The target is a flavodoxin-like domain-containing protein from Eubacteriales.

Target sequence: MKDSFSRYFPGKGEKMIRNKDRKIAVVYFSLGGNTEYVIQRILETIGDGTAVDVIRLEPVRPYADAGPMKYIKGGAAASLGSRPQLKPYSFDPKKYDAVIVGSPIWAGTIAPPIRTFLLANRIRGKKIGVALCSSSGRADKCFSRIEKYLKKTEIISKLSLVDPAKKKSGGDLYEIRRFVREIMEARG

Starting binder sequence: MTPERREELEEGLEDIREDIEFYRRMERYYKARADESPEKAEEYRRYRELLLASRIMYRIVLAELRAQ

Predicted complex (target, then binder):
Amino acid sequence: MKDSFSRYFPGKGEKMIRNKDRKIAVVYFSLGGNTEYVIQRILETIGDGTAVDVIRLEPVRPYADAGPMKYIKGGAAASLGSRPQLKPYSFDPKKYDAVIVGSPIWAGTIAPPIRTFLLANRIRGKKIGVALCSSSGRADKCFSRIEKYLKKTEIISKLSLVDPAKKKSGGDLYEIRRFVREIMEARG
Amino acid sequence: MTPERREELEEGLEDIREDIEFYRRMERYYKARADESPEKAEEYRRYRELLLASRIMYRIVLAELRAQ
């Protein structure tokens, strides 16, 4: 056997913490493809060694996804605080150590399906990562608004990307890797 | 309308106003360059649509603020 190099293991007497003992939920909404792109890059970065449940939120009444109406109805709904009904999904917070929430920014806030999810599901006390996509890059108010739903649970990693699916930039990939690393390496 | 609801709507209007300002700048930038490439012409059309949509959103939220 030519691969005789021993892998490094922590010293004797230490308990090993392995990635497979962590379970992560990735919960997201995407309409225009930007958030979907970012989620796929996040999943690639996490890799196969960690158990991940991926939950794409789908409103019962879909938003327009072509033409000028796709921005008007969604953005107005977001600004007005809409809480759309969602198609069935399975989410049990007891199963997860960490939750990643992905959303576009619509009119300065999260997309309404994410609002419904956060109001319906208690994720406080989890390690929380939030990934936001926008055309402008202005995200600080949106992160602050998400923190209201988390009832003082801190967002441990924040990601904000501008038009990532169109650009496909290496800088965005670097930021995605940082985002995932912060979540995977966080200690409770 | 509660004071909290009014504040939320006013914050939403300010966010939309900031989007309008940004989209106006981007629309102007790409309009001036639309003849340089198909990609820049597409960006011009995209920001023009975003700008128009944001103006309509502003009116919708403003109407809700004024209805109460």
């Amino acid at each position: 056997m030519k691969d005789s190099f021993s892998r490094y293991f922590p010293g004797k007497g230490e308990k090993m913490i392995r990635n497979k003992d962590r379970k992560i939920a990735v919960v997201y909404f995407s309409l225009g493809g930007n958030t979907e792109y970012v989620i796929q890059r996040i999943l690639e970065t996490i890799g196969d060694g960690t158990a991940v449940d991926v939950i794409r939120l789908e409103p019962v009444r879909p938003y327009a996804d072509a033409g000028p109406m796709k921005y008007i109805k969604g953005g107005a709904a977001a600004s007005l605080g809409s809480r759309p009904q969602l198609k069935p999904y399975s989410f049990d917070p007891k199963k997860y150590d960490a939750v990643i929430v992905g959303s576009p920014i619509w009119a300065g806030t999260i997309a309404p399906p994410i609002r419904t999810f956060l109001l319906a599901n208690r994720i406080r006390g989890k390690k929380i990562g939030v990934a936001l996509c926008s055309s402008s890059g202005r995200a600080d108010k949106c992160f602050s608004r998400i923190e209201k739903y988390l009832k003082k649970t801190e967002i441990i990693s924040k990601l904000s990307l501008v038009d990532p699916a169109k650009k496909k930039s290496g800088g965005d990939l670097y930021e995605i890797r940082r985002f995932v690393r912060e979540i995977m390496e966080a200690r409770g | 309308m509660t004071p909290e609801r009014r504040e939320e709507l006013e914050e939403g209007l300010e966010d939309i106003r900031e989007d309008i300002e940004f989209y106006r700048r981007m629309e102007r930038y790409y309009k001036a360059r639309a003849d340089e490439s198909p990609e820049k012409a597409e960006e011009y059309r995209r920001y023009r649509e975003l700008l128009l949509a944001s103006r309509i959103m502003y009116r919708i939220v403003l109407a809700e603020l004024r209805a109460q």

All structures and changes in binding described here are computed predictions, and none has been confirmed by measurement.

## Round 1: position 28

Does glutamate in place of the binder's Arg28 compromise predicted binding? No, it roughly matches the starting design. Neither side chain makes lasting contact with the target from this spot on the first helix, which probably explains why reversing the charge matters so little. Arg28 stays.

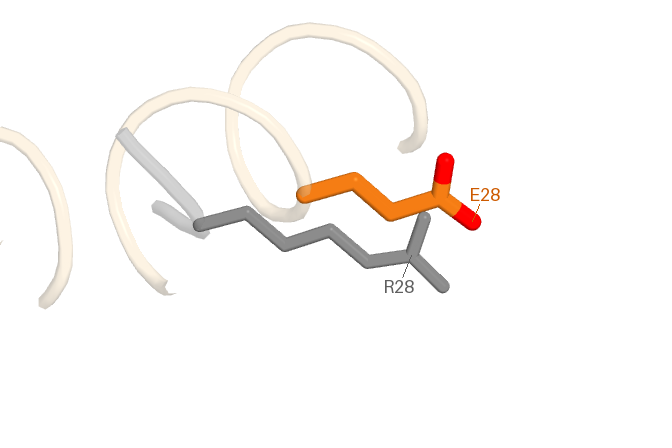
Glutamate in place of Arg28, with the old side chain gray and the new one orange; target residues, blue in other close-ups, are too distant to appear. Each close-up shows one of several predicted models, with close polar atoms joined by dashes; a bond that most other predictions lack is treated as absent in the text.

## Round 2: position 19

Leucine in place of the binder's Asp19 would impair recognition of the target. True? Not true; predicted recognition improves, and the mutation is carried forward.

This first-helix position trades a salt bridge with target Arg138 for packing against Ala107, suggesting that this target loop suits a nonpolar neighbor. Elsewhere, binder Glu8 gains contacts with target Gly81 and Arg83, while the second helix loses its salt bridges to target Asp163 and Lys166.

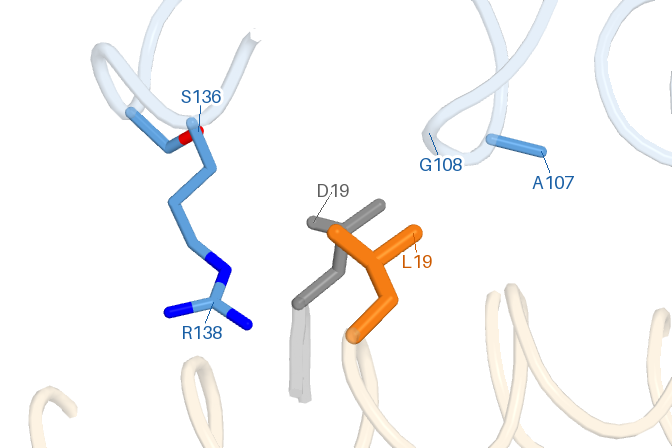
Leucine in place of Asp19, with target Ala107, Gly108, Ser136 and Arg138.

## Round 3: position 14

Does aspartate in place of the binder's Glu14 weaken the interaction? No, the modelled interaction is essentially unaffected. Either acid only grazes target Lys141, so shortening the side chain appears to sacrifice little. Glu14 is kept.

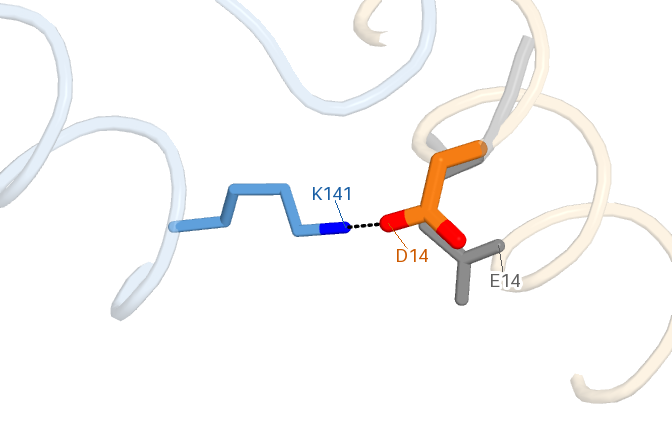
Aspartate in place of Glu14, with target Lys141.

## Round 4: positions 18 and 19

Do glutamine in place of Glu18 and methionine in place of Leu19 compromise binding relative to the best design so far? Yes, predicted binding suffers, and neither is kept.

Methionine still rests against target Ala107, but neutral glutamine gives up the salt bridge to target Lys141, and binder Glu8 loses its contacts too. The missing charge is a plausible cause, though the two mutations cannot be judged separately.

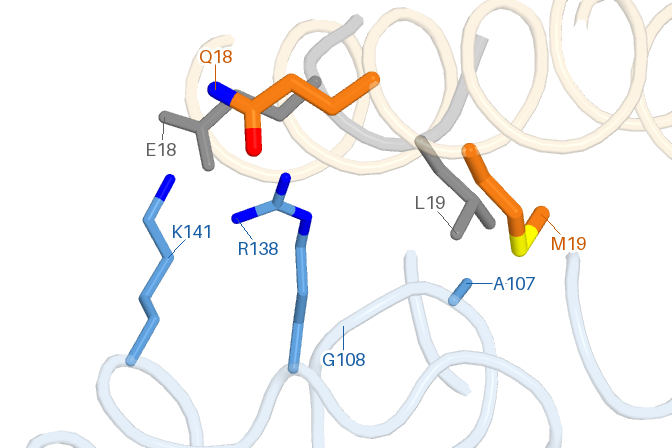
Glutamine in place of Glu18 and methionine in place of Leu19, with target Ala107, Gly108, Arg138 and Lys141.

## Round 5: positions 11 and 57

Leucine in place of both Glu11 and Met57 in the binder would impair recognition. True? True, recognition is predicted to be impaired, so both are dropped.

On the first helix, Glu11 forms salt bridges with target Arg145 and Lys148, whereas leucine offers only a backbone hydrogen bond to Arg145. On the second, Leu57 keeps methionine's packing against target Gly75 and Ala76 but loses Ile72. Either loss could contribute.

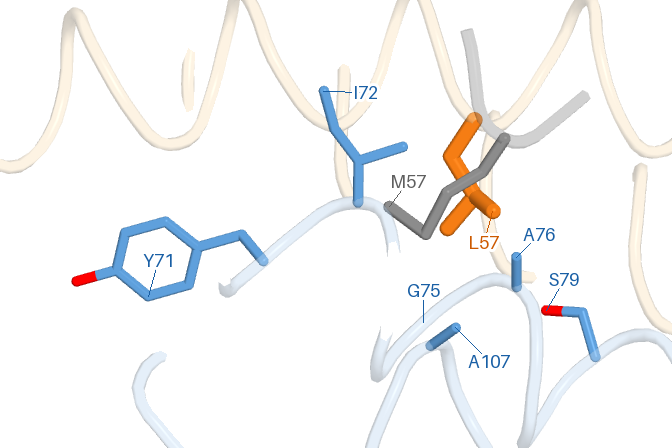
Leucine in place of Met57, with target Tyr71, Ile72, Gly75 and Ala76.

## Round 6: positions 8 and 56

Do aspartate in place of the binder's Glu8 and glutamate in place of its Ile56 weaken the interaction? Yes, the computed interaction weakens, and the pair is discarded.

The shorter Asp8 loses the packing against target Gly81 and the salt bridge to target Arg83. Glu56 still lies against target Ile72, but a charge probably suits that hydrophobic neighbor less well than isoleucine does.

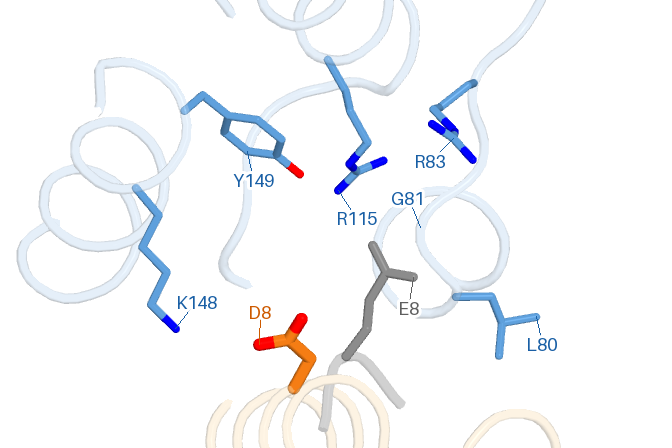
Aspartate in place of Glu8, with target Leu80, Gly81, Arg83 and Arg115.

## Round 7: positions 14 and 46

Do tyrosine in place of the binder's Glu14 and histidine in place of its Arg46 compromise binding? Yes, predicted binding is far worse, and neither is kept.

The variant cannot be placed reliably on the target. In the best design so far, Glu14 only brushes target Lys141, as Arg46 does target Ser135, so these contacts do not explain so large a loss.

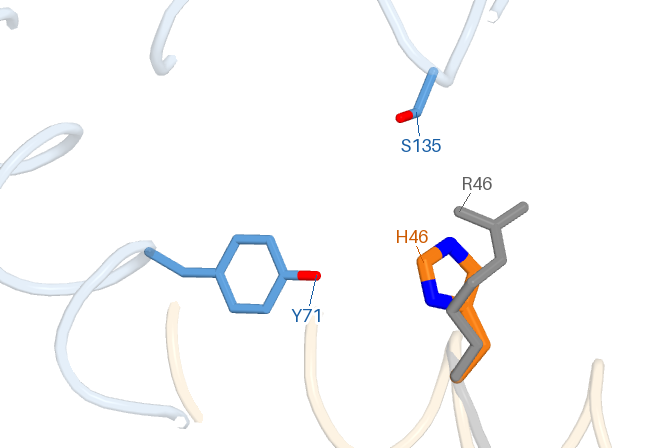
Histidine in place of Arg46, with target Tyr71 and Ser135.

## Round 8: positions 11 and 18

Arginine in place of both Glu11 and Glu18 in the binder would impair recognition. True? True, predicted recognition is severely impaired, and the glutamates stay.

Glu11 pairs with target Arg145 and Lys148, and Glu18 with target Lys141. Arginines would face this basic helical surface with like charges, and that repulsion may be why no dependable bound arrangement emerges.

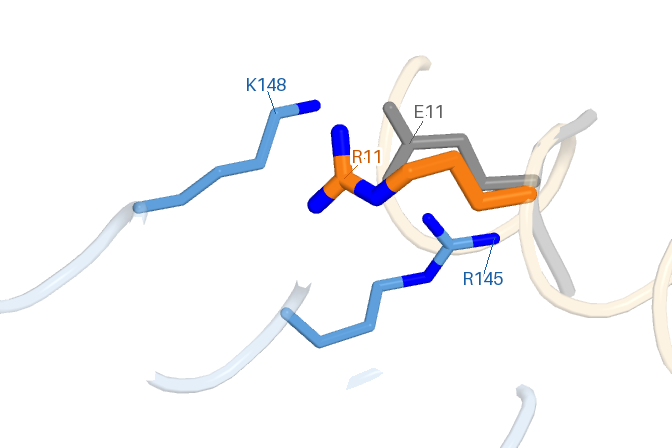
Arginine in place of Glu11, overlaid on the earlier design's pose, with target Arg145 and Lys148.

## Round 9: position 15

Does isoleucine in place of the binder's Asp15 weaken the interaction? Yes, the predicted interaction weakens greatly, and the mutation is rejected.

Asp15 forms salt bridges with target Lys141 and Arg145; with isoleucine, the binder's placement becomes uncertain. A branched hydrocarbon side chain can neither pair with these charges nor accept hydrogen bonds, which suggests that the site needs a polar group.

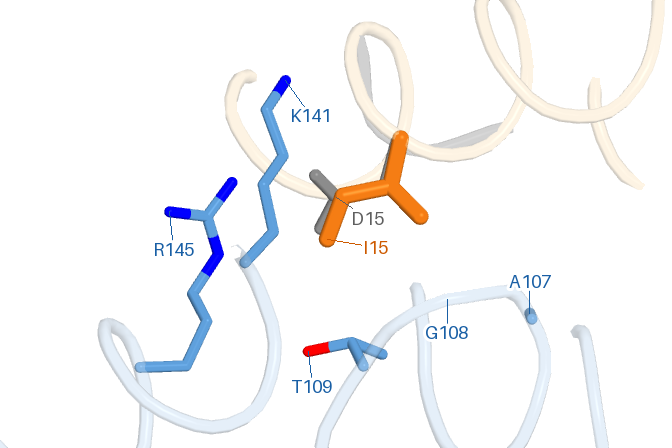
Isoleucine in place of Asp15, overlaid on the earlier design's pose, with target Gly108, Lys141 and Arg145.

## Round 10: position 14

Does proline in place of Glu14 compromise binding relative to the best design so far? Yes, predicted binding falls sharply, so Glu14 remains.

The variant has no trustworthy placement on the target. Since Glu14 scarcely reaches target Lys141 and aspartate is tolerated here, the likely cause is the backbone: proline lacks the amide hydrogen that a helix relies on and tends to kink it.

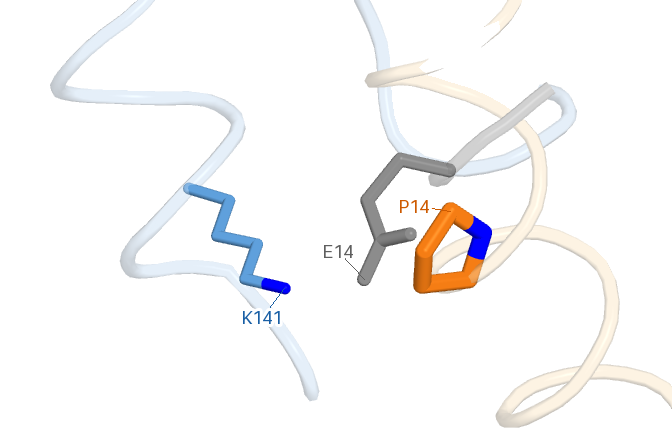
Proline in place of Glu14, with target Lys141.

## Round 11: positions 25 and 64

Glutamine in place of the binder's Arg25 and isoleucine in place of its Glu64 would impair recognition. True? True, and the predicted loss is large. Neither is carried forward.

Arg25, on the first helix, sits near the like charge of target Arg138, while Glu64, on the second, lies against target Leu80. Removing a repulsion and adding a hydrophobic partner both sound helpful, yet the bound arrangement becomes unreliable. The contacts do not explain it.

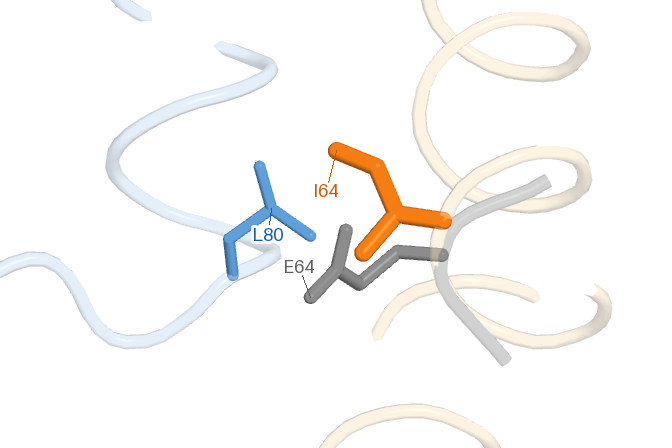
Isoleucine in place of Glu64, with target Leu80.

## Round 12: positions 18 and 22

Do aspartate in place of the binder's Glu18 and leucine in place of its Phe22 weaken the interaction? No, the predicted interaction is about the same, and the pair is not adopted.

Asp18 preserves the salt bridge to target Lys141, hinting that charge matters more than length here. Leu22 keeps phenylalanine's contact with target Arg138 but loses Ser136, while binder Glu14 gains a salt bridge to target Arg145.

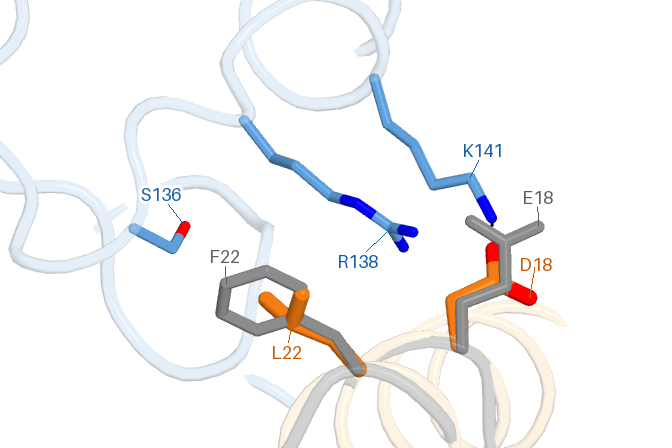
Aspartate in place of Glu18 and leucine in place of Phe22, with target Ser136, Arg138 and Lys141.

## Round 13: positions 8 and 15

Do phenylalanine in place of the binder's Glu8 and asparagine in place of its Asp15 compromise binding? No, they are a predicted improvement, and both join the best design so far.

Phe8 gives up the salt bridge to target Arg83 but extends its packing from Gly81 to Ser79, Leu80 and Arg145. Asn15 exchanges aspartate's salt bridges for hydrogen bonds to target Lys141 and the backbone of Gly108, against which it also rests. Neither mutation can claim the gain alone, but position 15 can apparently lose its charge here if it stays polar.

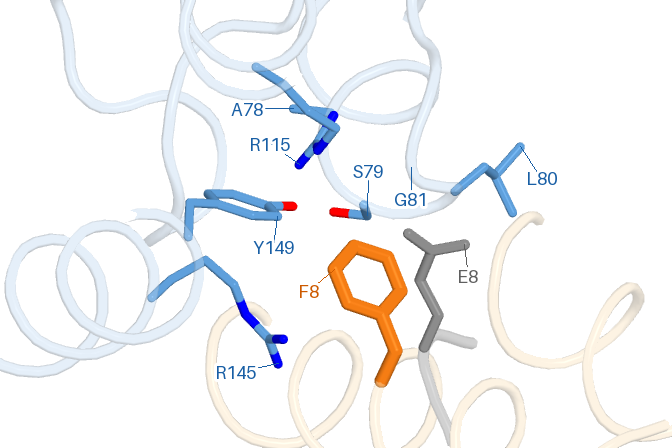
Phenylalanine in place of Glu8, with target Ser79, Leu80, Gly81 and Arg145.

## Round 14: position 49

Serine in place of the binder's Glu49 would impair recognition. True? Not true; predicted recognition stays steady. Glu49 leans on target Tyr71 from the second helix, and the smaller serine loses that contact, which therefore seems dispensable. Glu49 is retained.

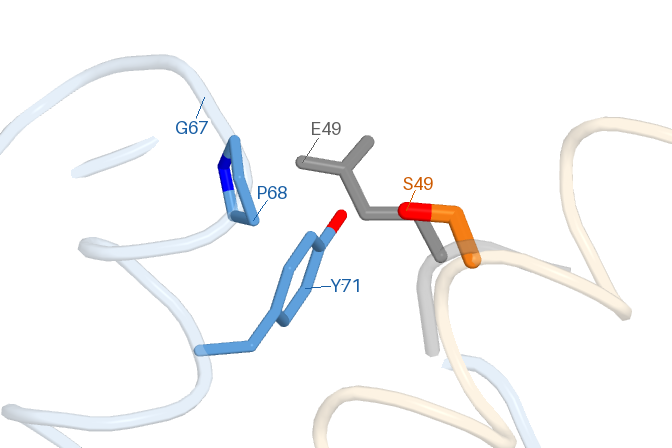
Serine in place of Glu49, with target Gly67, Pro68 and Tyr71.

## Round 15: position 19

Does alanine in place of the binder's Leu19 weaken the interaction? Yes, the modelled interaction weakens, and leucine stays. Alanine loses the packing against target Ala107 and finds no stable substitute. Being nonpolar is apparently not enough: the side chain must also reach the loop.

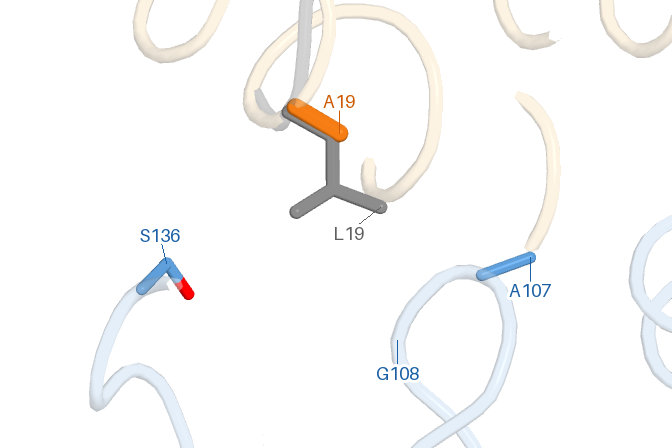
Alanine in place of Leu19, with target Ala107, Gly108 and Ser136.

## Round 16: positions 18 and 19

Do lysine in place of Glu18 and alanine in place of Leu19 compromise binding relative to the best design so far? Yes, they are predicted to, and both are dropped.

Lys18 still lies against target Arg138 but cannot form glutamate's salt bridges with it or with Lys141. Ala19 again misses target Ala107. Because alanine is already unfavorable alone, lysine's share of the loss is unclear.

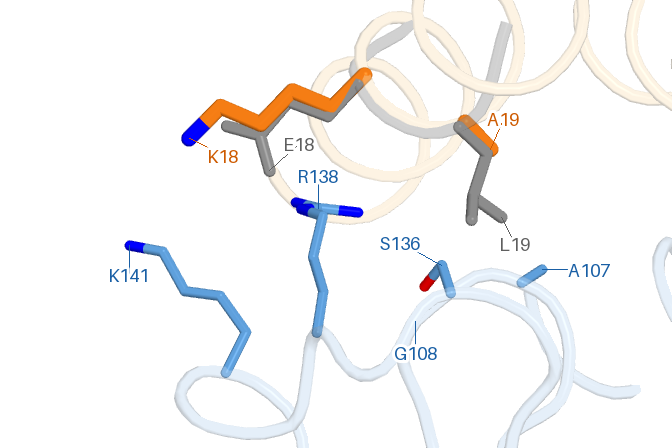
Lysine in place of Glu18 and alanine in place of Leu19, with target Ala107, Arg138 and Lys141.

## Round 17: positions 5 and 23

Leucine in place of the binder's Arg5 and arginine in place of its Tyr23 would impair recognition. True? True, predicted recognition is much poorer, and neither is kept.

Arg5 hydrogen-bonds to the backbone of target Leu80, and Tyr23 to target Ser135; neither replacement holds a lasting contact. The binder shifts, and its Asn15 loses the hydrogen bond to target Gly108. One or both original residues may help hold the first helix in position.

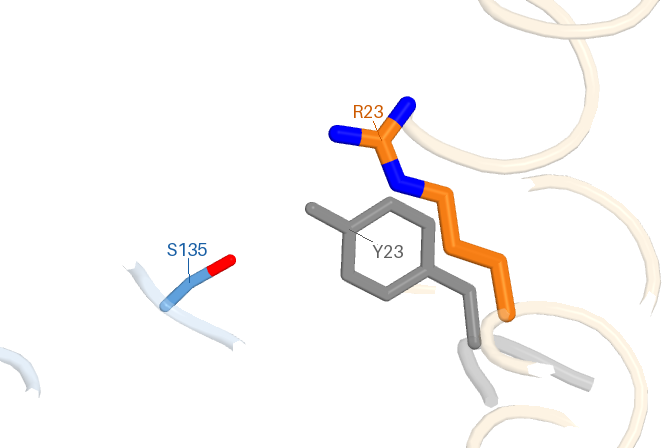
Arginine in place of Tyr23, with target Ser135.

## Round 18: positions 12 and 57

Do glutamine in place of the binder's Gly12 and valine in place of its Met57 weaken the interaction? No, the interaction is predicted to tighten, and both are kept.

Where glycine makes no lasting contact, Gln12 nestles against target Ser79 and Thr109 and hydrogen-bonds to Ser79 and the Ala107 backbone. Val57 keeps methionine's contacts with target Ile72 and Gly75 and adds Ala76. Binder Ile60 and Val61 also gain packing against target Leu80 and Ser79, respectively. Together the mutations seem to give a closer fit, though their separate contributions are unknown.

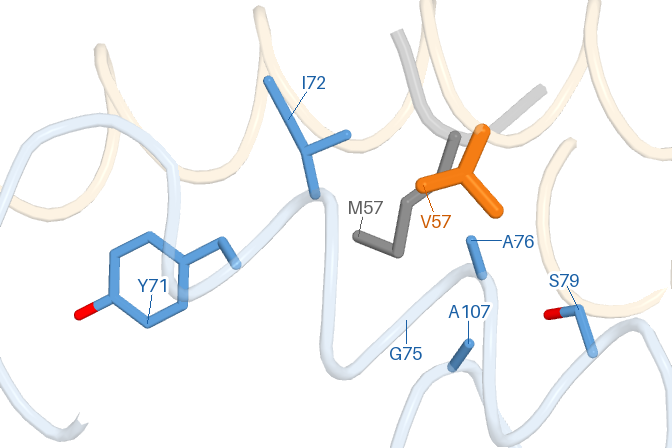
Valine in place of Met57, with target Ile72, Gly75, Ala76 and Ser79.

## What the predictions favor

The best design overall comes from round 18. It carries Phe8, Gln12, Asn15, Leu19 and Val57, and is predicted to bind far better than the starting design.

Final binder sequence: MTPERREFLEEQLENIRELIEFYRRMERYYKARADESPEKAEEYRRYRELLLASRIVYRIVLAELRAQ

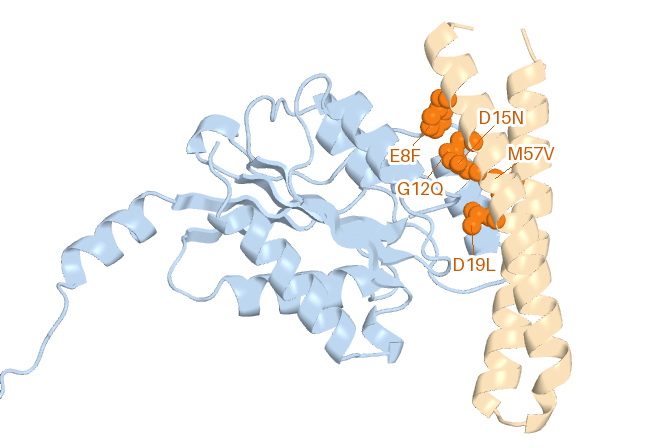
The final complex, with the target pale blue, the binder pale orange and the side chains that differ from the start as orange spheres.

On the binder's first helix, the predictions favor a nonpolar side chain at position 19 that reaches target Ala107, as leucine does, and a polar one at position 15 near target Gly108 and Lys141. Single mutations support both preferences. An aromatic ring at position 8 beside target Leu80 and glutamine at position 12 beside target Ser79 also appear favorable, though each is tested only in a pair. Paired mutations likewise suggest keeping acids at positions 11 and 18, facing target Arg145 and Lys141.

On the second helix, the favored design presents Leu50, Ala53, Ile56, Val57, Ile60 and Val61 as a hydrophobic face to the target's helical stretch from Tyr71 to Leu80. Binder positions 28 and 49 tolerate the mutations tried.

The predictions argue against proline at binder position 14, isoleucine at 15 and alanine at 19. Less directly, they disfavor positive charges at 11 and 18 and an acid at 56. They also counsel care with binder Arg5, Tyr23, Arg25, Arg46 and Glu64, each replaced in a pair with a large predicted loss of binding.